Biochemist: The target is an SH3b domain-containing protein from Streptomyces, possibly just one domain of it, and the binder is a nanobody.

Target sequence: MPSPAQPFGTVVSSTGVNLRRYPSTDSSLVGNLSHGAQVGLHSKVHAQTIDGNSIWYLLRDQAVWVAARHVDNTGEVPLSKDAQPAGPQG

Starting nanobody: QVQLQESGGGLVQAGGSLRLSCTTSGFTDDLGYMSWFRQAPGEEREFVGAILYLNNGTDYADSVKGRFTISRDNAKNTFYLQMNSLKTEDTAVYYCAKAEDIGPPDSRKYGKYWGQGTQVTVSS

Here is the predicted structure of the unmutated complex.
Amino acid sequence: MPSPAQPFGTVVSSTGVNLRRYPSTDSSLVGNLSHGAQVGLHSKVHAQTIDGNSIWYLLRDQAVWVAARHVDNTGEVPLSKDAQPAGPQG
Amino acid sequence: QVQLQESGGGLVQAGGSLRLSCTTSGFTDDLGYMSWFRQAPGEEREFVGAILYLNNGTDYADSVKGRFTISRDNAKNTFYLQMNSLKTEDTAVYYCAKAEDIGPPDSRKYGKYWGQGTQVTVSS
């Protein structure tokens, strides 16, 4: 019931969104999230364009990616190159 | 340039445990996977598991799930392969590998940088 901490994504495609090991449809499927599912987002990259959208999201707690075309984000999602793992900072 | 060095290999009895280390240097950004592979004599290199530094997410080959765990030091220059419940079929040279970009963690050809390997021998 409660939404994940921001930033998070909500799956808006009626058929869901495929979970991929890297941000390309060439990647084998790990699974699928159903329409309306909410999932924490870690960061984003530009990669394969899906229907005019080149953004792919890395999920917060798994080494899997989803095409942003199928996901509506809440909260600002940083580029992966600007994101750092939590912990001590230099 | 990225440099990788494995350590921690040795001889262990079946059912035992070992922890391998991969010490890394030369990173400016790390967007890709750090992976462990292994190779037994006469076999191709086999994917064992990987960690994505961005979010610490891990992935494992089915043959080692539940027995092996990948982690990293908070200092971020070392990652580990904890091997528990070892079997004789785990005997192999273990390699750590790094790609420069985000891509398939389980492809031998994707890894650009490789360590020299460390021998693990599991006796019955």

What is the site like?

Structural biologist: It spans strand residues of the target, including H42, L58 and W65, loops at R21 to P23 and R60 to A63, and helical S80 and K81 with the loop beyond them. Numbering is sequential along each chain and follows no antibody scheme. All the structures and outcomes here are computed, and none is measured.

Biochemist: The starting nanobody is the current lead. How does a mutant with Y33D, T58F and I102M compare?

Structural biologist: It ranks far worse. In the lead, Y33 in CDR1 hydrogen-bonds to the target backbone at R21 and A63, T58 in CDR2 grazes target A63, and I102 in CDR3 rests against target P23 and W65. The mutant cannot be placed reliably, and no single mutation can take the blame.

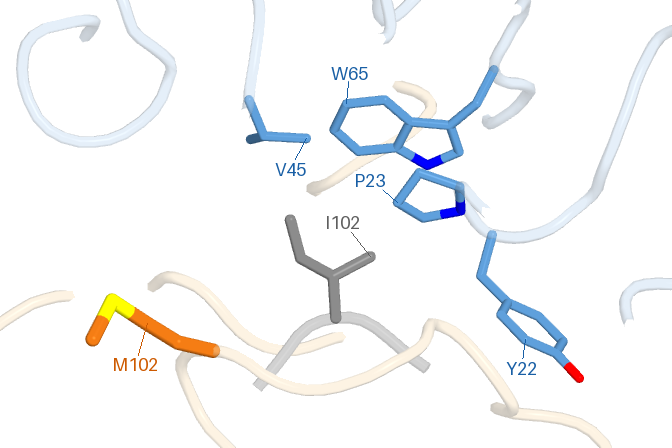
I102M, laid onto the lead's pose, near target Y22, P23 and W65, with the old side chain gray, the new one orange and target residues blue. The close-ups each come from a single predicted structure, whose polar contacts are dashed; the text counts only contacts that most of the models share.

Biochemist: What about L31Y in CDR1?

Structural biologist: The calculation disfavors it. Binder L31 lies against target S80 and K81, whereas the tyrosine mutant has no dependable pose. The larger ring may be hard to accommodate in this background.

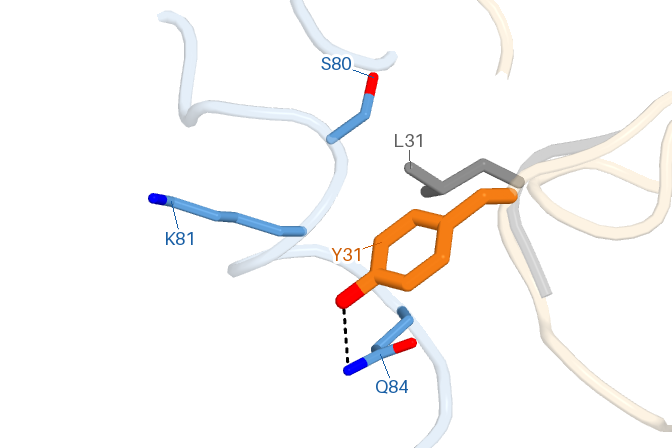
L31Y beside target S80, K81 and Q84.

Biochemist: And Y33I?

Structural biologist: That is a far poorer predicted binder, with an uncertain placement. Isoleucine has neither tyrosine's reach nor its hydroxyl, so it cannot make the same hydrogen bonds to target R21 and A63. Losing the ring itself may also matter.

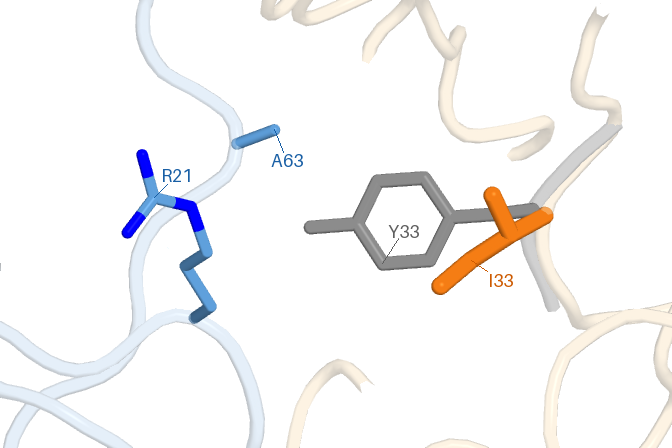
Y33I, laid onto the lead's pose, with target R21 and A63.

Biochemist: How does D30Y fare, also in CDR1?

Structural biologist: It ranks better and becomes the current lead. The aspartate has no persistent target contact. The tyrosine lies along target P85, G87 and P88, and its backbone hydrogen-bonds to target Q84. Binder N77 also meets target P88. Covering this proline-rich stretch may help, as may removing the charge.

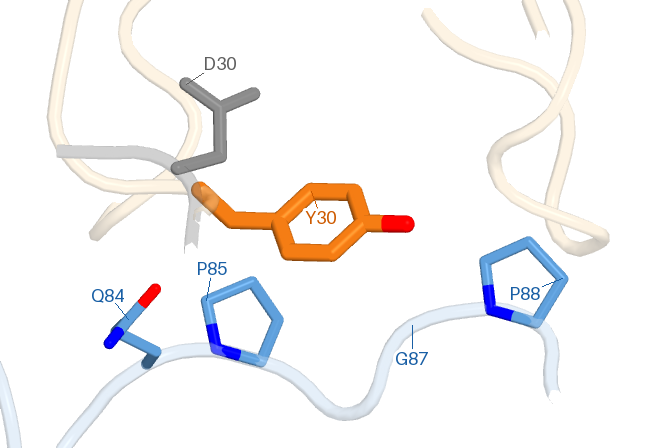
D30Y with target Q84, P85, G87 and P88.

Biochemist: What happens with L31Y, Y53L and G111Y together?

Structural biologist: The calculation favors them, and all three carry forward. Binder Y31 keeps the leucine's current contacts with target S80 and Q84 and adds K81. Position 53 in CDR2 only brushes target P85 either way, and 111 in CDR3 stays off the interface. Binder Y33 loses its hydrogen bond to target A63, and binder K65 approaches the like-charged target R21. Since L31Y alone is disfavored in the starting nanobody, either its effect depends on context or the other mutations supply the gain.

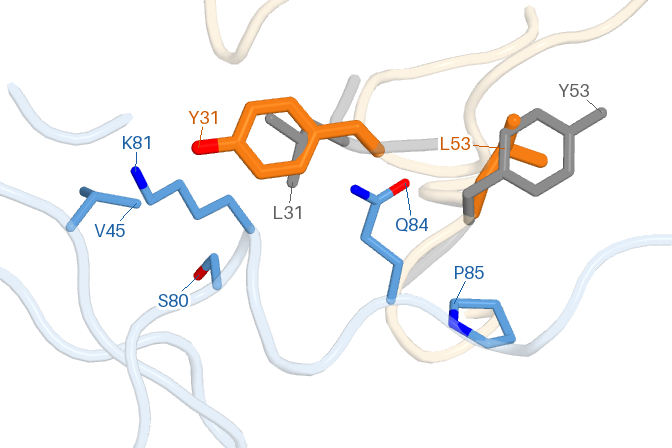
L31Y and Y53L with target S80, K81, Q84 and P85.

Biochemist: What does G57V do in CDR2?

Structural biologist: It is expected to reduce affinity sharply. Glycine skims target Q62 and A63, while valine presses against both and D61. Meanwhile, binder Y33 and D59 lose contacts with target R21. The added bulk plausibly nudges the nanobody away from that arginine.

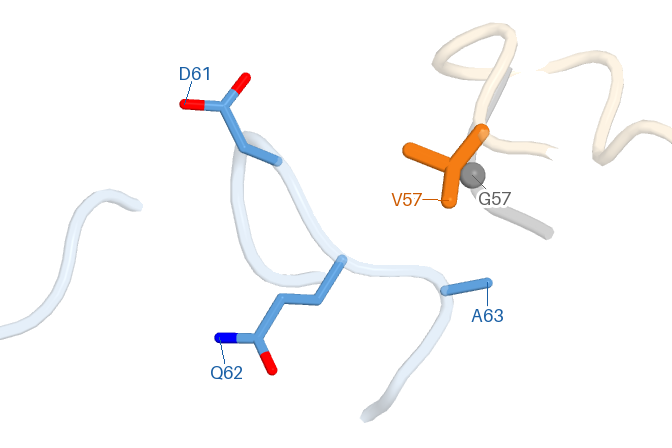
G57V beside target D61, Q62 and A63.

Biochemist: And Y30N?

Structural biologist: This is a better predicted binder, and it becomes the current lead. Asparagine keeps the contact with target P85 but gives up G87, P88 and the hydrogen bond to Q84. Binder Y33 also loses its hydrogen bond to target R21. The contacts don't explain the gain, though they suggest that position 30 needs no large ring.

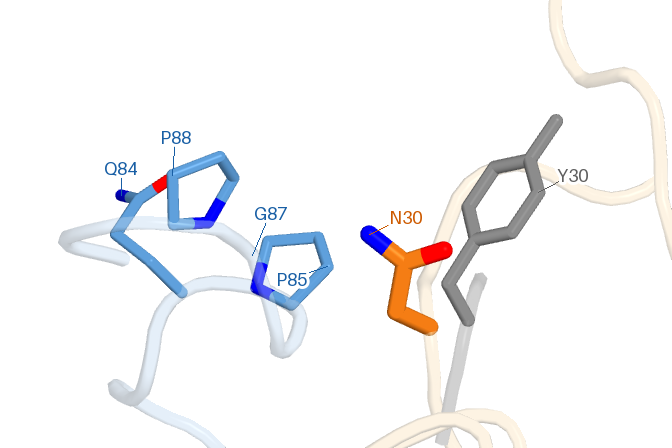
Y30N with target Q84, P85, G87 and P88.

Biochemist: How about Y31D, L52P and D59N?

Structural biologist: They are strongly disfavored, and no trustworthy pose emerges. In the lead, Y31 meets target S80 and K81, while in CDR2 L52 sits against target L58 and A63, and D59 forms a salt bridge with target R21. The mutant removes a ring, may distort CDR2 with proline and neutralizes the arginine's partner, but these effects can't be separated.

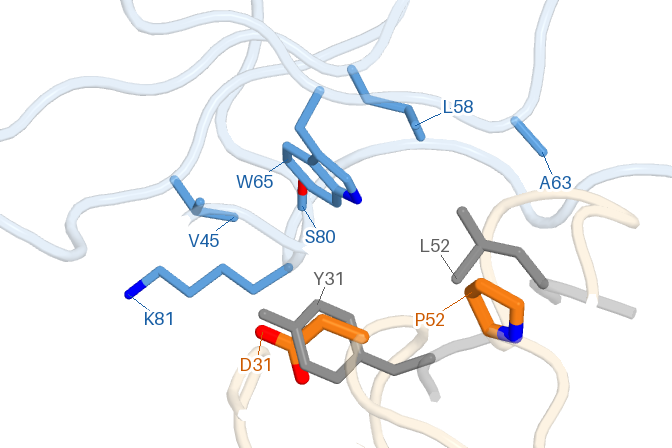
Y31D and L52P with target L58, A63, W65, S80 and K81.

Biochemist: What about Y31Q alone?

Structural biologist: It ranks much worse. Glutamine only grazes target S80 and K81, and the return of the hydrogen bond from binder Y33 to target R21 doesn't compensate. A flat ring probably covers the serine and the lysine's hydrocarbon stem better than a flexible amide does.

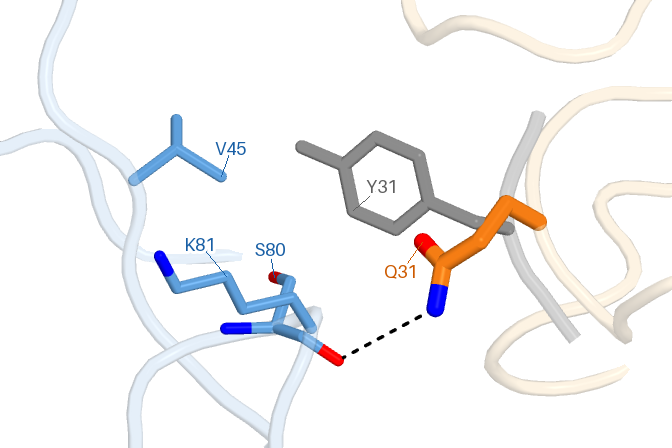
Y31Q near target V45, S80 and K81.

Biochemist: And the mutant with N30D, M34V and G103I?

Structural biologist: It ranks about level, so the current lead stays. Binder D30 keeps the contact with target P85 and adds a hydrogen bond from its own backbone to target Q84. Position 34 in CDR1 has no lasting target contact, and 103 in CDR3 brushes target Y22, before and after. The mutations could each be neutral or could offset one another.

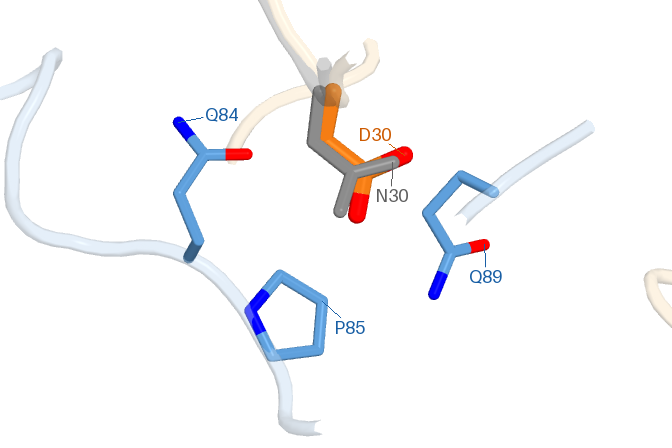
N30D with target Q84, P85 and Q89.

Biochemist: What does D59S do?

Structural biologist: It is expected to reduce affinity. Serine still touches target R21 but cannot form the salt bridge, which suggests that the negative charge contributes something beyond simple contact.

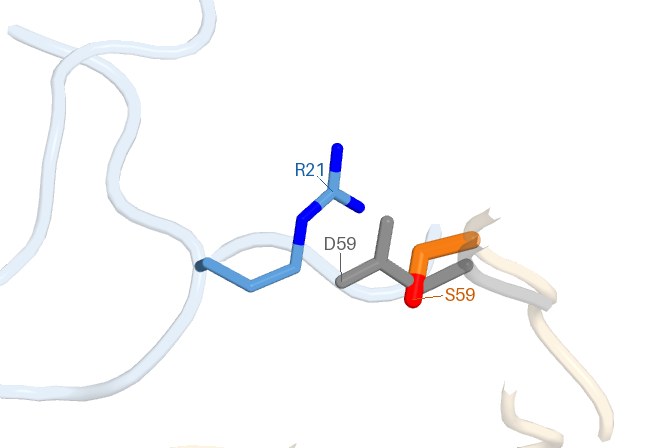
D59S beside target R21.

Biochemist: How do Y31L, N55I and I102G fare together?

Structural biologist: They make a far poorer predicted binder, with no reliable placement. The lead's N55, in CDR2, nestles against target H42 and L58 and hydrogen-bonds to the target backbone at L59 and Q62, which isoleucine's side chain cannot do. The mutant also drops the ring facing target S80 and K81 and the side chain covering target P23 and W65. Any of these could contribute.

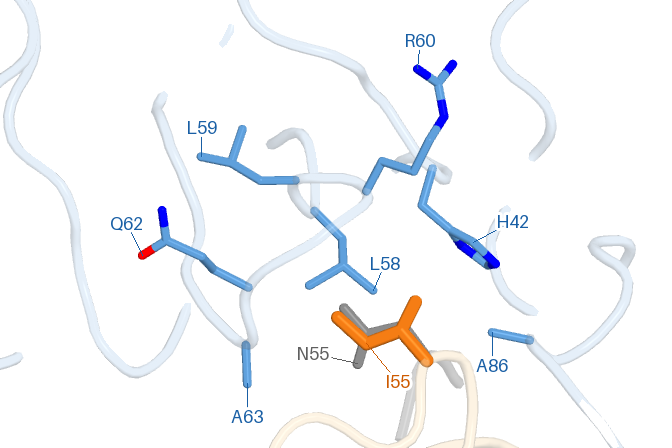
N55I among target H42, L58, L59 and Q62.

Biochemist: And L52M, N55V and G57L, all in CDR2?

Structural biologist: The calculation strongly disfavors them, and the pose shifts. Binder residue 52 moves from target L58 and A63 to Y22 and W65. Binder V55 meets target L58 and A63 without asparagine's hydrogen bonds, and binder residue 57 leaves target Q62 and A63 for R21. Binder P105 gains target Y22, while binder L54 loses its backbone hydrogen bond to target H42. The new contacts apparently can't replace the original fit.

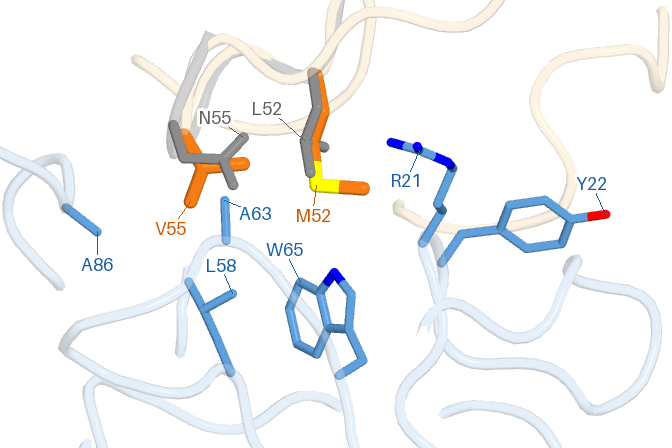
N55V and L52M, with the old binder laid onto the new pose, near target Y22, L58, A63 and W65.

Biochemist: What about P105R in CDR3?

Structural biologist: It ranks far worse. Proline offers target R21 an uncharged surface. Arginine keeps the contact but brings positive charges together, so repulsion is a likely cause, perhaps along with a looser loop.

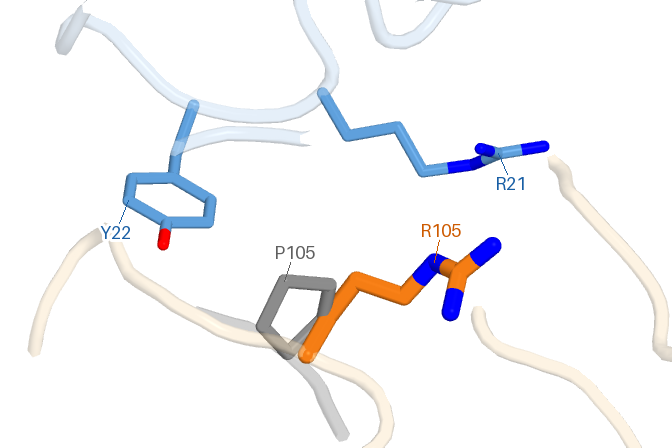
P105R beside target R21 and Y22.

Biochemist: How does Y31N compare?

Structural biologist: It is expected to reduce affinity greatly. Asparagine scarcely reaches target S80 and loses K81, although binder Y33 regains its hydrogen bond to target R21. As with glutamine, an amide seems a poor substitute for the ring's broad surface.

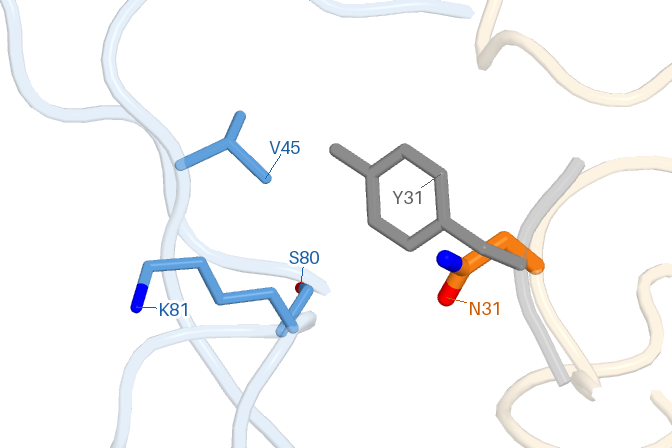
Y31N near target V45, S80 and K81.

Biochemist: And Y33M?

Structural biologist: That is heavily disfavored. In the current lead, Y33 makes only glancing contact with target R21 and Y22. Methionine loses even that, and binder I102 comes away from target P23. Given the Y33I result too, the ring may help support the neighboring CDR3.

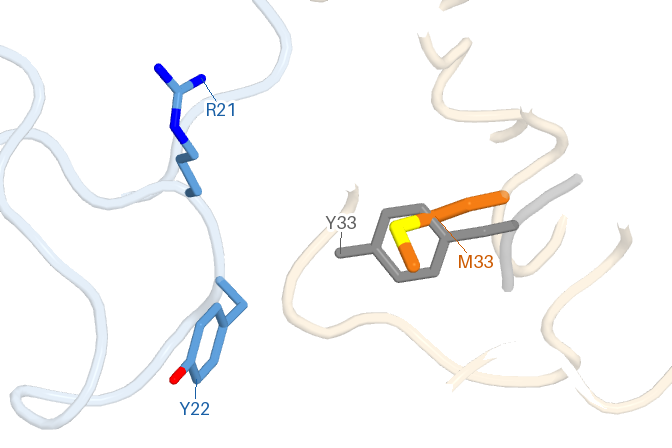
Y33M with target R21 and Y22.

Biochemist: What does N55V do by itself?

Structural biologist: It gives a much poorer predicted binder. Valine keeps contact with target H42 and L58 and adds A63, but the hydrogen bonds to the target backbone at L59 and Q62 disappear. Nonpolar contact apparently cannot make up for leaving those groups without their partner.

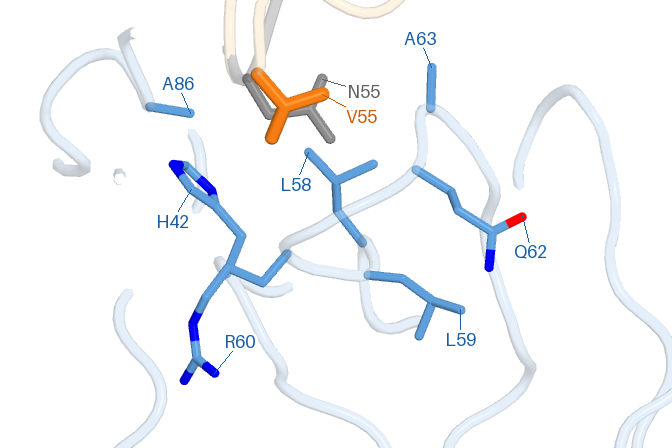
N55V among target H42, L58, L59, Q62 and A63.

Biochemist: And N55Q?

Structural biologist: It also ranks far worse. Glutamine hydrogen-bonds to the target backbone at L59, R60 and Q62 and stays against L58, but trades target H42 for A63. Hydrogen bonding alone therefore seems insufficient. Asparagine's shorter reach may let it make those bonds while staying against the histidine.

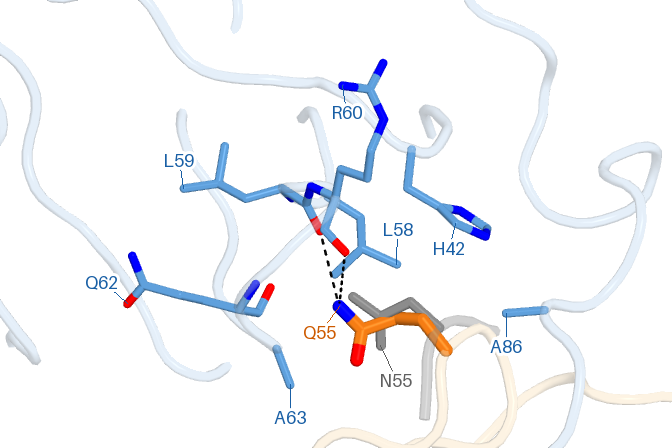
N55Q among target H42, L58, L59, R60, Q62 and A63.

Biochemist: What about L54H in CDR2?

Structural biologist: The calculation disfavors it by a wide margin. Leucine lies against target L58, W65 and S80, with its backbone hydrogen-bonded to target H42. The mutant has no credible pose, perhaps because a polar, rigid imidazole suits this largely hydrophobic patch poorly.

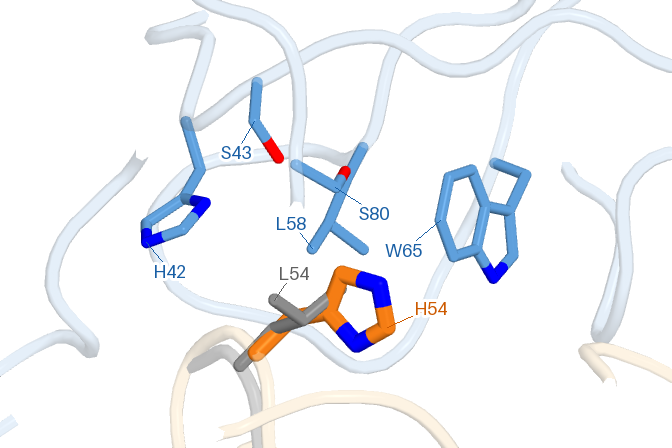
L54H with target H42, L58, W65 and S80.

Biochemist: Which design ranks best overall?

Structural biologist: The lead reached with Y30N, which differs from the start by D30N, L31Y, Y53L and G111Y. It ranks far better than the starting nanobody, and its interface is predicted with moderate confidence.

Its sequence: QVQLQESGGGLVQAGGSLRLSCTTSGFTDNYGYMSWFRQAPGEEREFVGAILLLNNGTDYADSVKGRFTISRDNAKNTFYLQMNSLKTEDTAVYYCAKAEDIGPPDSRKYYKYWGQGTQVTVSS

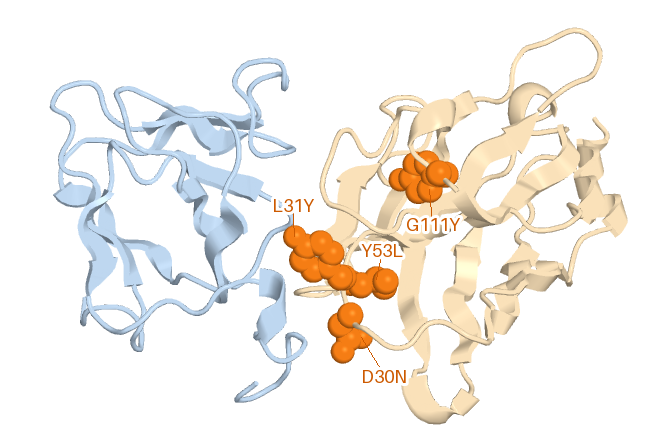
The whole final complex, with the target pale blue, the binder pale orange and the side chains that differ from the start as orange spheres.

Biochemist: So what does this target want from a binder?

Structural biologist: The predictions favor a closely fitted CDR2, with leucines at binder positions 52 and 54 over the patch formed by target L58, A63 and W65. They favor asparagine at 55 to hydrogen-bond to the target backbone while touching target H42, and glycine at 57, where room appears limited. Target R21 is best served by the binder's negative D59 and uncharged P105. Nearby, binder I102 covers target P23 and W65, and binder P104 meets target Y22, though no mutant isolates either.

In CDR1, the predictions favor tyrosine at 33, neutral asparagine at 30 beside target P85 and, in the final background, tyrosine at 31 against target S80 and K81. On the binder, they argue against amides at 31, aliphatic replacements at 33, histidine at 54, a nonpolar or longer side chain at 55, bulk at 57, losing the charge at 59 and a positive charge at 105.